# Fitting a minibinder to an Rrf2 family transcriptional regulator

How does a small protein hold a surface where greasy side chains sit among charged ones? This site on a bacterial Rrf2 family transcriptional regulator mixes leucine and isoleucine with several lysines and an aspartate. A binder has to cover the hydrocarbon while leaving the charges access to partners or water.

Target sequence: MKLITKETDYAVRALANLAKDGALLKNAKLISIKEKIPYPFLRKILRKFKEKKYIETKKGINGGIRLIKNPKKINITDVIELFQGRIELSSCMFRKKLCANRKTCVLRKKIIGIEDTVIQKFKNITIHDLVRGKGGRDEKKDN

Starting binder, 63 residues: GLQGYNPANVRMLMSMSADERIEASKMDPEFKAAREAHNRLKAQGASEDEIKEGFIREVMRVD

Here is the predicted structure of the unmutated complex.
């Protein structure tokens, strides 16, 4: 089981890239190359972000994509839920086949508690936190 | 040329390694002309900077 799917990973990369340059319109094909996201996959991701008002797009020569939602207000749990649904650690076995009896109710409660903790940890990580190239950085040492 | 282009797009293009340019051209057929320019300039003995500039020019070509 993976906590973060390939699609969610790509979505986080795309958002972080867009957040680096604020209101500037960026070319989707260049984002695809720079972030190593297959372009058809990126187009699907961007369509979802547009539907949810995370980005806007403009057509034409001077067009592109920009982030319109504040990156300090986009946390990792939001992105996970957008592309893969609620975080779940237990398999169908724990919820359907073992839970028919009393003992799995206790284990299920413990697992739900762990799930809630993971959800809260990801809520504390924003897209803004992932933008490392802005703010007068450690890469400054290379001249 | 690149005059008048959005600085964010230019910054992304200028940050690409040769490997990134070639790998991207293999994954996206829209960059085939850029790959061909890269290969042609390399065969002509152009500098790495000239090869990079030729690739970027093809990617930024306006239609």
């Amino acid at each position: 089981m993976k906590l973060i799917t390939k699609e969610t990973d790509y979505a986080v990369r795309a958002l972080a890239n867009l957040a680096k340059d604020g209101a500037l319109l960026k070319n989707a094909k260049l984002i695809s190359i720079k972030e190593k996201i297959p372009y058809p996959f990126l187009r699907k991701i961007l369509r979802k972000f547009k539907e949810k008002k995370y980005i806007e797009t403009k057509k034409g020569i001077n067009g592109g994509i920009r982030l319109i939602k504040n990156p300090k207000k986009i946390n990792i749990t939001d992105v996970i839920e957008l592309f893969q649904g609620r975080i779940e650690l237990s398999s169908c076995m724990f919820r359907k086949k073992l839970c028919a009896n009393r003992k799995t109710c206790v284990l299920r409660k413990k697992i739900i508690g762990i799930e809630d903790t993971v959800i809260q940890k990801f809520k504390n990580i924003t897209i803004h936190d992932l933008v490392r190239g802005k703010g007068g950085r450690d890469e400054k040492k290379d001249n | 040329g690149l005059q008048g282009y959005n600085p964010a797009n230019v910054r992304m293009l200028m940050s690409m390694s040769a490997d990134e340019r070639i790998e991207a051209s293999k994954m996206d057929p829209e960059f085939k002309a850029a790959r061909e320019a890269h290969n042609r300039l390399k065969a002509q003995g152009a500098s790495e900077d000239e090869i990079k500039e030729g690739f970027i020019r093809e990617v930024m070509r306006v239609d």

Every structure and binding outcome here comes from a prediction model, and none is measured. Each design is built from and compared with the reference, the best design so far.

## The first helix and the central loop

Do R11K and M16Q weaken the interaction between the binder and the target?

Prediction: Yes, greatly. In the reference, binder Arg11 forms a salt bridge with target Asp21, and binder Met16 rests on target Ile33. The mutant has no reliable bound structure. Lysine keeps the charge but loses arginine's forked hydrogen-bonding group, while glutamine offers isoleucine a polar partner. Either could be responsible.

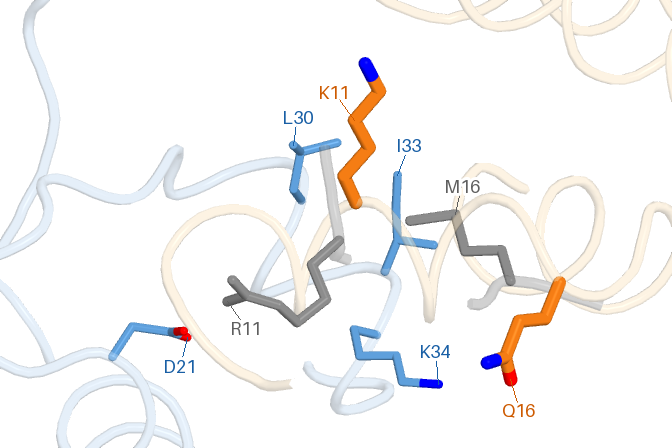
R11K and M16Q on the earlier pose near target Asp21, Leu30, Ile33 and Lys34, with old side chains gray, new ones orange and target residues blue. In every panel, a dashed line is a polar contact in that particular model; the discussion ignores those that don't recur across predictions.

What's the binding verdict on M12Y with S15W?

Prediction: Unfavorable, with much weaker binding. Binder Met12 lies against target Lys26, Leu30 and Ile31, and binder Ser15 hydrogen-bonds to target Lys34. The model cannot place the mutant with confidence. Two rigid rings may crowd a space that suits a flexible chain and a small hydroxyl.

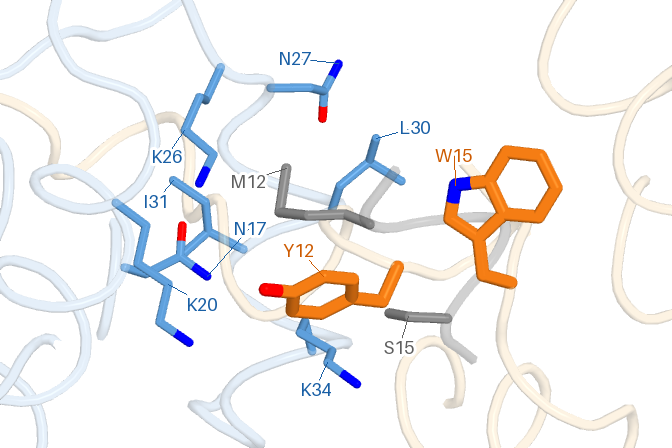
M12Y and S15W on the earlier pose, near target Lys26, Leu30, Ile31 and Lys34.

Would the N9Q, E30D design hurt the binder's grip on the target?

Prediction: Yes, it would weaken binding. Binder Asn9 touches target Lys26, Asn27 and Leu30 and hydrogen-bonds to the Asn27 backbone, while binder Glu30 pairs with target Lys29. Each mutation keeps the functional group but changes its reach by one carbon. No trustworthy pose emerges, so reach may matter at one or both positions.

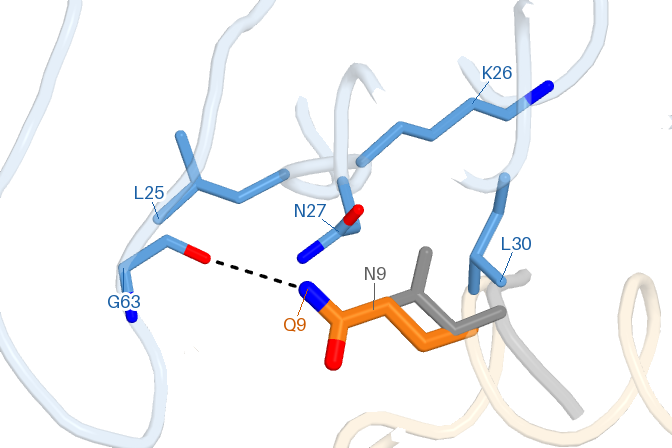
N9Q near target Lys26, Asn27 and Leu30.

Do E20W and F31I weaken the interaction?

Prediction: Yes, sharply, and the binder's placement becomes uncertain. Binder Glu20, in the second helix, only grazes target Ile33, Lys34 and Lys36, whereas binder Phe31 sits on target Lys29 and Ile33. Losing a negative charge near lysines could be costly, as could trading a broad ring for a smaller, branched chain.

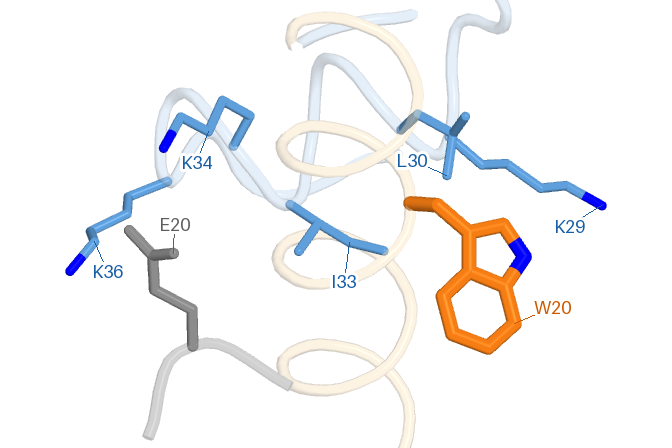
E20W on the earlier pose, near target Ile33, Lys34 and Lys36.

## The fourth helix and the loops

What's the binding verdict on V59M with V62M?

Prediction: Favorable, with much stronger binding. Binder Val59 hardly reaches target Leu30, but Met59 lies against target Lys29, Leu30 and Ile33. Binder position 62 makes no lasting contact with either side chain. As the pose shifts, binder Met16 gains target Lys34, binder Met27 gains target Lys36 and Ile37, and binder Leu13 leaves target Leu30.

Methionine's longer reach at 59 is the likelier explanation, although the mutations are not separated. Both carry forward into the new reference.

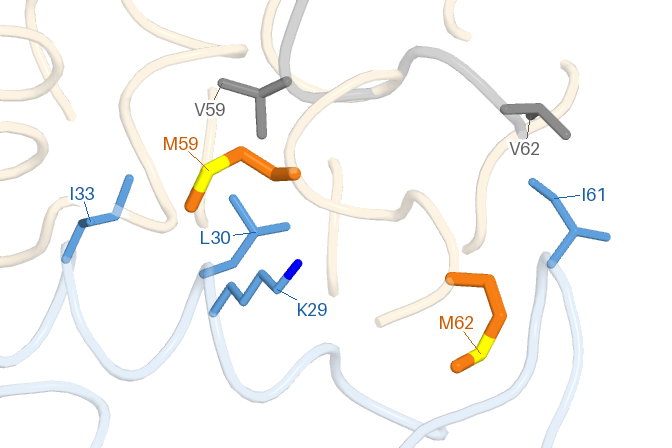
V59M and V62M, with target Lys29, Leu30, Ile33 and Ile61.

Would N6D with D28K hurt the binder's grip?

Prediction: Yes, it would weaken binding considerably. Binder Asn6 hydrogen-bonds to the backbone of target Leu25, a residue that Asp6 merely brushes. Binder Asp28 touches target Tyr39, but Lys28 finds no consistent partner. The pose moves, adding some contacts around the first helix but costing binder Ala24 and Met27 others. Aspartate lacks asparagine's hydrogen-bond donor, and an added lysine may sit poorly against a lysine-rich surface.

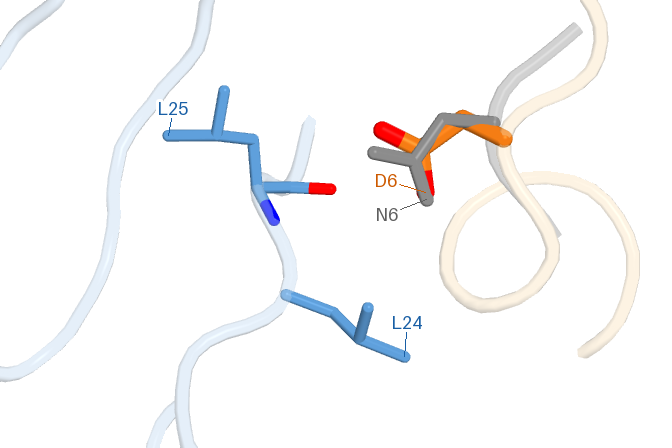
N6D beside target Leu24 and Leu25.

Do G4A and F31I weaken the interaction?

Prediction: Yes, severely, leaving no dependable pose. Binder Gly4 has no regular target contact, while binder Phe31 now spans target Lys29, Ser32, Ile33 and Tyr39. This second setback with F31I suggests that the ring matters, though alanine could also restrict the loop at position 4.

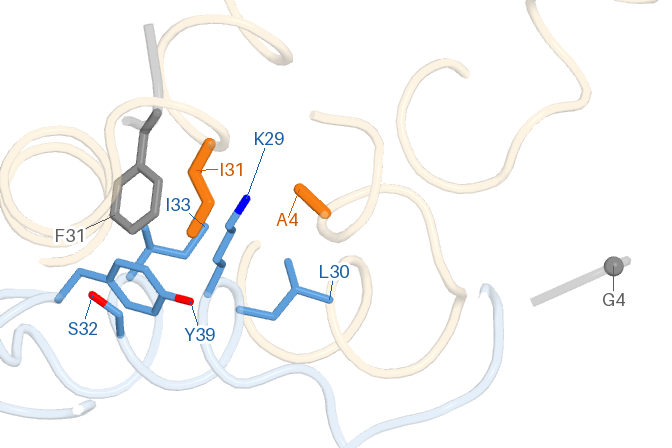
G4A and F31I on the earlier pose, with target Lys29, Ser32, Ile33 and Tyr39.

## Around target Lys26, Leu30 and Ile33

What's the binding verdict on A8M with M60I?

Prediction: Unfavorable, by a wide margin. Binder Ala8 nestles against target Asp21, Leu24 and Lys26, and binder Met60 skims target Asn27 and Ile61. The model settles on no convincing complex. Methionine may not fit where a methyl group does, although branched isoleucine could also disturb the fourth helix.

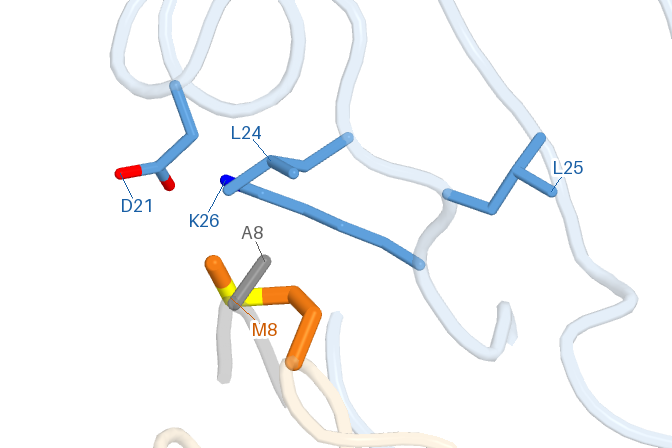
A8M among target Asp21, Leu24, Leu25 and Lys26.

Would N9D with F55Y hurt the binder's grip?

Prediction: Yes, it would weaken binding greatly. Binder Asn9 has its hydrogen bond to the backbone of target Asn27, and binder Phe55 leans on target Ile33. One mutation adds a charge and the other a hydroxyl, and either can be costly to bury. With no credible pose, we cannot tell them apart here.

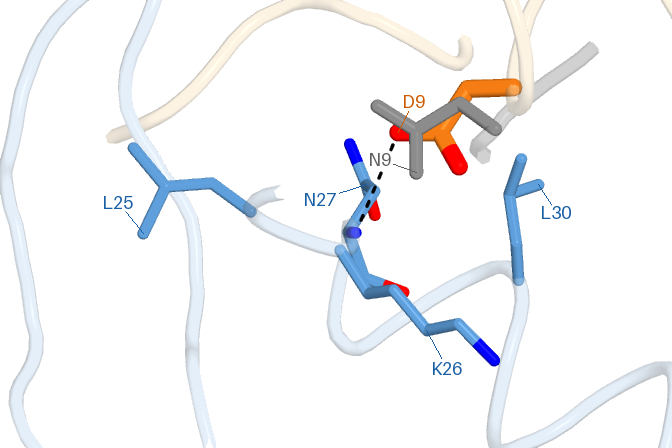
N9D near target Leu25, Lys26, Asn27 and Leu30.

Do N6E and E30K weaken the interaction?

Prediction: Yes, substantially. Binder Glu6 touches target Leu25 but lacks the backbone hydrogen bond of Asn6. Binder Glu30 has a salt bridge to target Lys29 and contact with target Tyr39, and Lys30 keeps neither. The pose shifts, drawing binder Met27 away from target Lys36 and Ile37. Repulsion between the two lysines plausibly contributes.

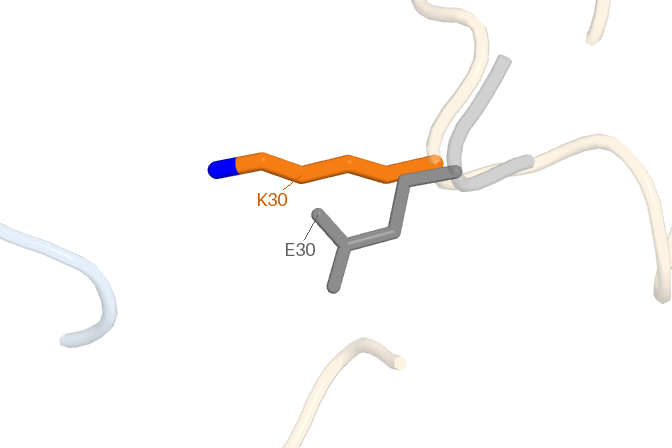
E30K with the old binder laid onto the new pose, where no target residue is close enough to draw.

What's the binding verdict on A24V with M59V?

Prediction: Unfavorable, with weaker binding. Binder Ala24 touches target Ile33, and Val24 adds target Leu30. However, valine at binder position 59 gives up methionine's contacts with target Lys29, Leu30 and Ile33, and binder Phe31 loses target Ser32. Binder Met62 is still present, which supports the idea that position 59 drives the earlier gain.

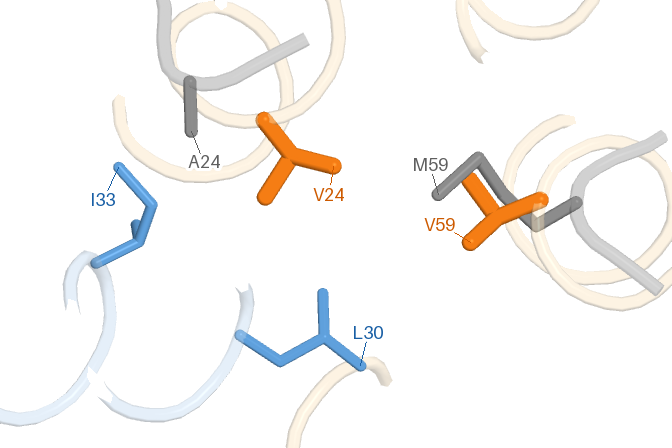
A24V and M59V near target Leu30 and Ile33, with the old binder laid onto the new pose.

Would M12Y with F31H hurt the binder's grip?

Prediction: Yes, it would weaken binding badly. Binder Met12 fits among target Lys26, Leu30, Ile31 and Lys34, while binder Phe31 covers target Ile33 and its neighbors. The mutant cannot be positioned reliably. Tyrosine may be too stiff for the first spot, and histidine too small and polar for the second.

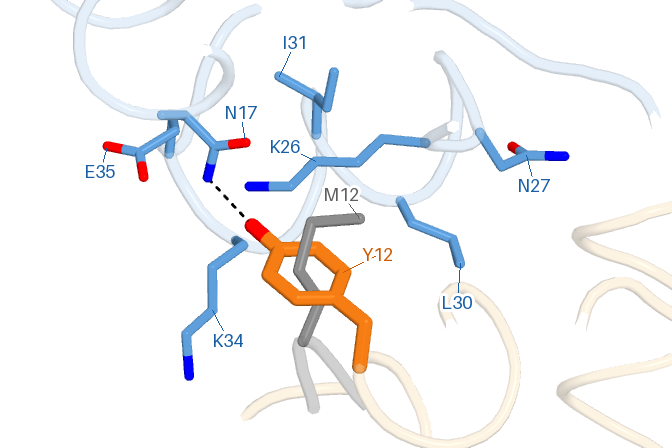
M12Y near target Lys26, Leu30, Ile31 and Lys34.

Do M12W and F55Y weaken the interaction?

Prediction: Yes, again greatly and without a clear pose. Tryptophan puts a still larger ring where binder Met12 meets target Leu30 and Ile31, and tyrosine adds a hydroxyl to binder Phe55, which contacts target Ile33. Every aromatic tried at position 12 fares poorly, consistent with crowding, but each comes with another suspect mutation.

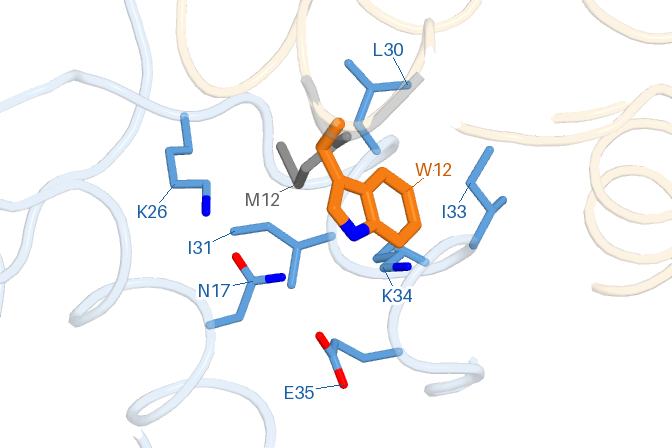
M12W on the earlier pose, near target Lys26, Leu30, Ile31 and Lys34.

## Side chains on the first, second and fourth helices

What's the binding verdict on N9D with R21I?

Prediction: Favorable, with stronger binding. Binder Asp9 keeps all of asparagine's contacts, including the hydrogen bond to the backbone of target Asn27. Binder Arg21 has no stable target contact, and Ile21 just reaches target Ile33. Binder Asp28 gains target Pro38 and a hydrogen bond to the Tyr39 backbone, while binder Asn6 switches its backbone partner from target Leu25 to Gly63. Binder Met27 loses target Ile33, and binder Phe31 loses target Ser32.

Both mutations make the binder more negative, which may suit the target's lysines, and both carry forward into the new reference. Since Asp9 is accommodated here, F55Y becomes the likelier culprit in their earlier pairing.

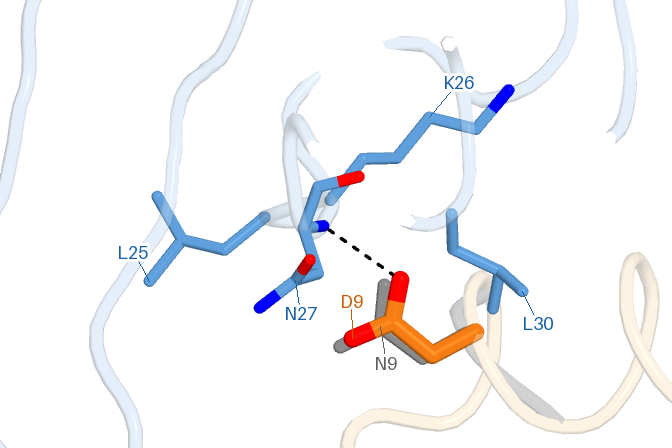
N9D alongside target Leu25, Lys26, Asn27 and Leu30.

Would I21Q with M59I hurt the binder's grip?

Prediction: Yes, it would weaken binding a great deal. Binder Gln21 loses the light touch on target Ile33. Binder Met59 contacts target Lys29 and Leu30, with a backbone hydrogen bond to Lys29, but Ile59 holds neither. The pose shifts, and binder Asp28 leaves target Pro38 and Tyr39. Like valine, isoleucine branches near the backbone and apparently lacks the reach.

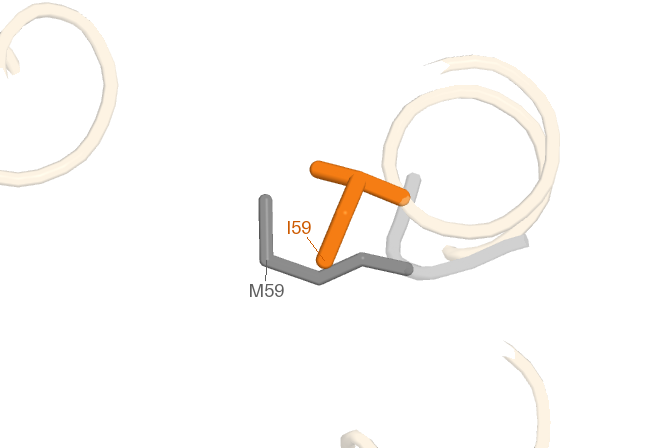
M59I with the old binder laid onto the new pose, where no target residue is near enough to show.

Do I56Y and M60Y weaken the interaction?

Prediction: Yes, greatly. Binder Ile56 scarcely meets target Leu30, and binder Met60 rests on target Asn27. Their replacements find other partners, Tyr56 on target Ile33 and Tyr60 on target Lys36. These contacts alone do not explain so large a loss.

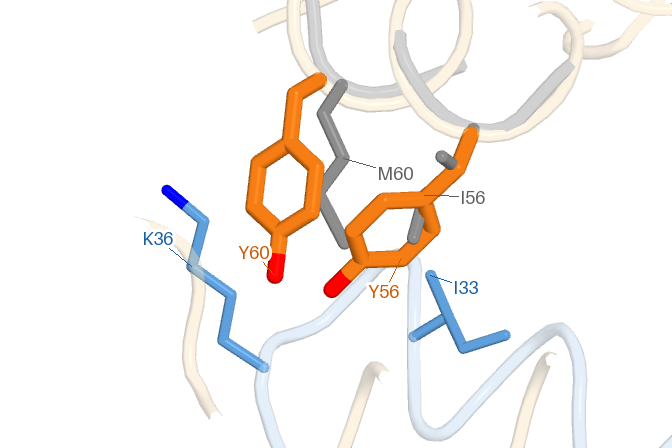
I56Y and M60Y near target Ile33 and Lys36, with the old binder laid onto the new pose.

## What this target wants from a binder

The best design carries N9D, R21I, V59M and V62M. It is predicted to bind much more strongly than the starting binder, with a confidently modelled interface.

Final binder: GLQGYNPADVRMLMSMSADEIIEASKMDPEFKAAREAHNRLKAQGASEDEIKEGFIREMMRMD

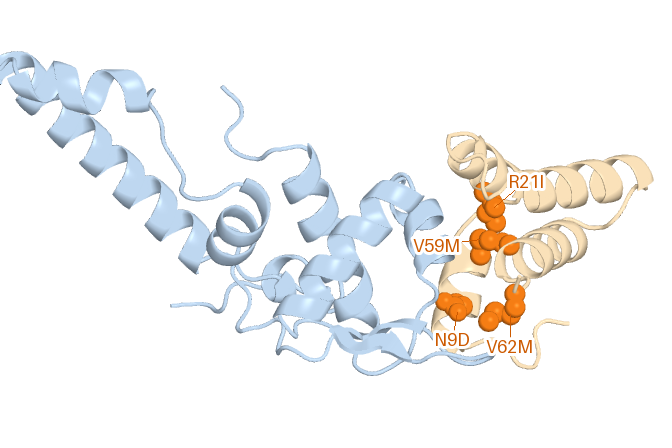
The final complex, with the target pale blue, the binder pale orange and side chains that differ from the start as orange spheres.

Because mutations come in pairs, preferences at single positions remain inferences. The predictions favor nonpolar cover over target Leu30, Ile31 and Ile33: flexible methionines at binder positions 12, 16 and 59, and phenylalanines at 31 and 55. Where space looks tight, they favor the binder's small Ala8 and Ser15.

Around that core, they favor binder Arg11 opposite target Asp21 and binder Glu30 opposite target Lys29. Short polar side chains on the binder, Asn6, Asp9 and Asp28, bond to the target backbone at Gly63, Asn27 and Tyr39 respectively.

The predictions disfavor designs with rings at binder positions 12, 15, 56 or 60, branched chains at 31 or 59, a hydroxyl at 55, acids at 6, or lysine in place of the acids at 28 and 30.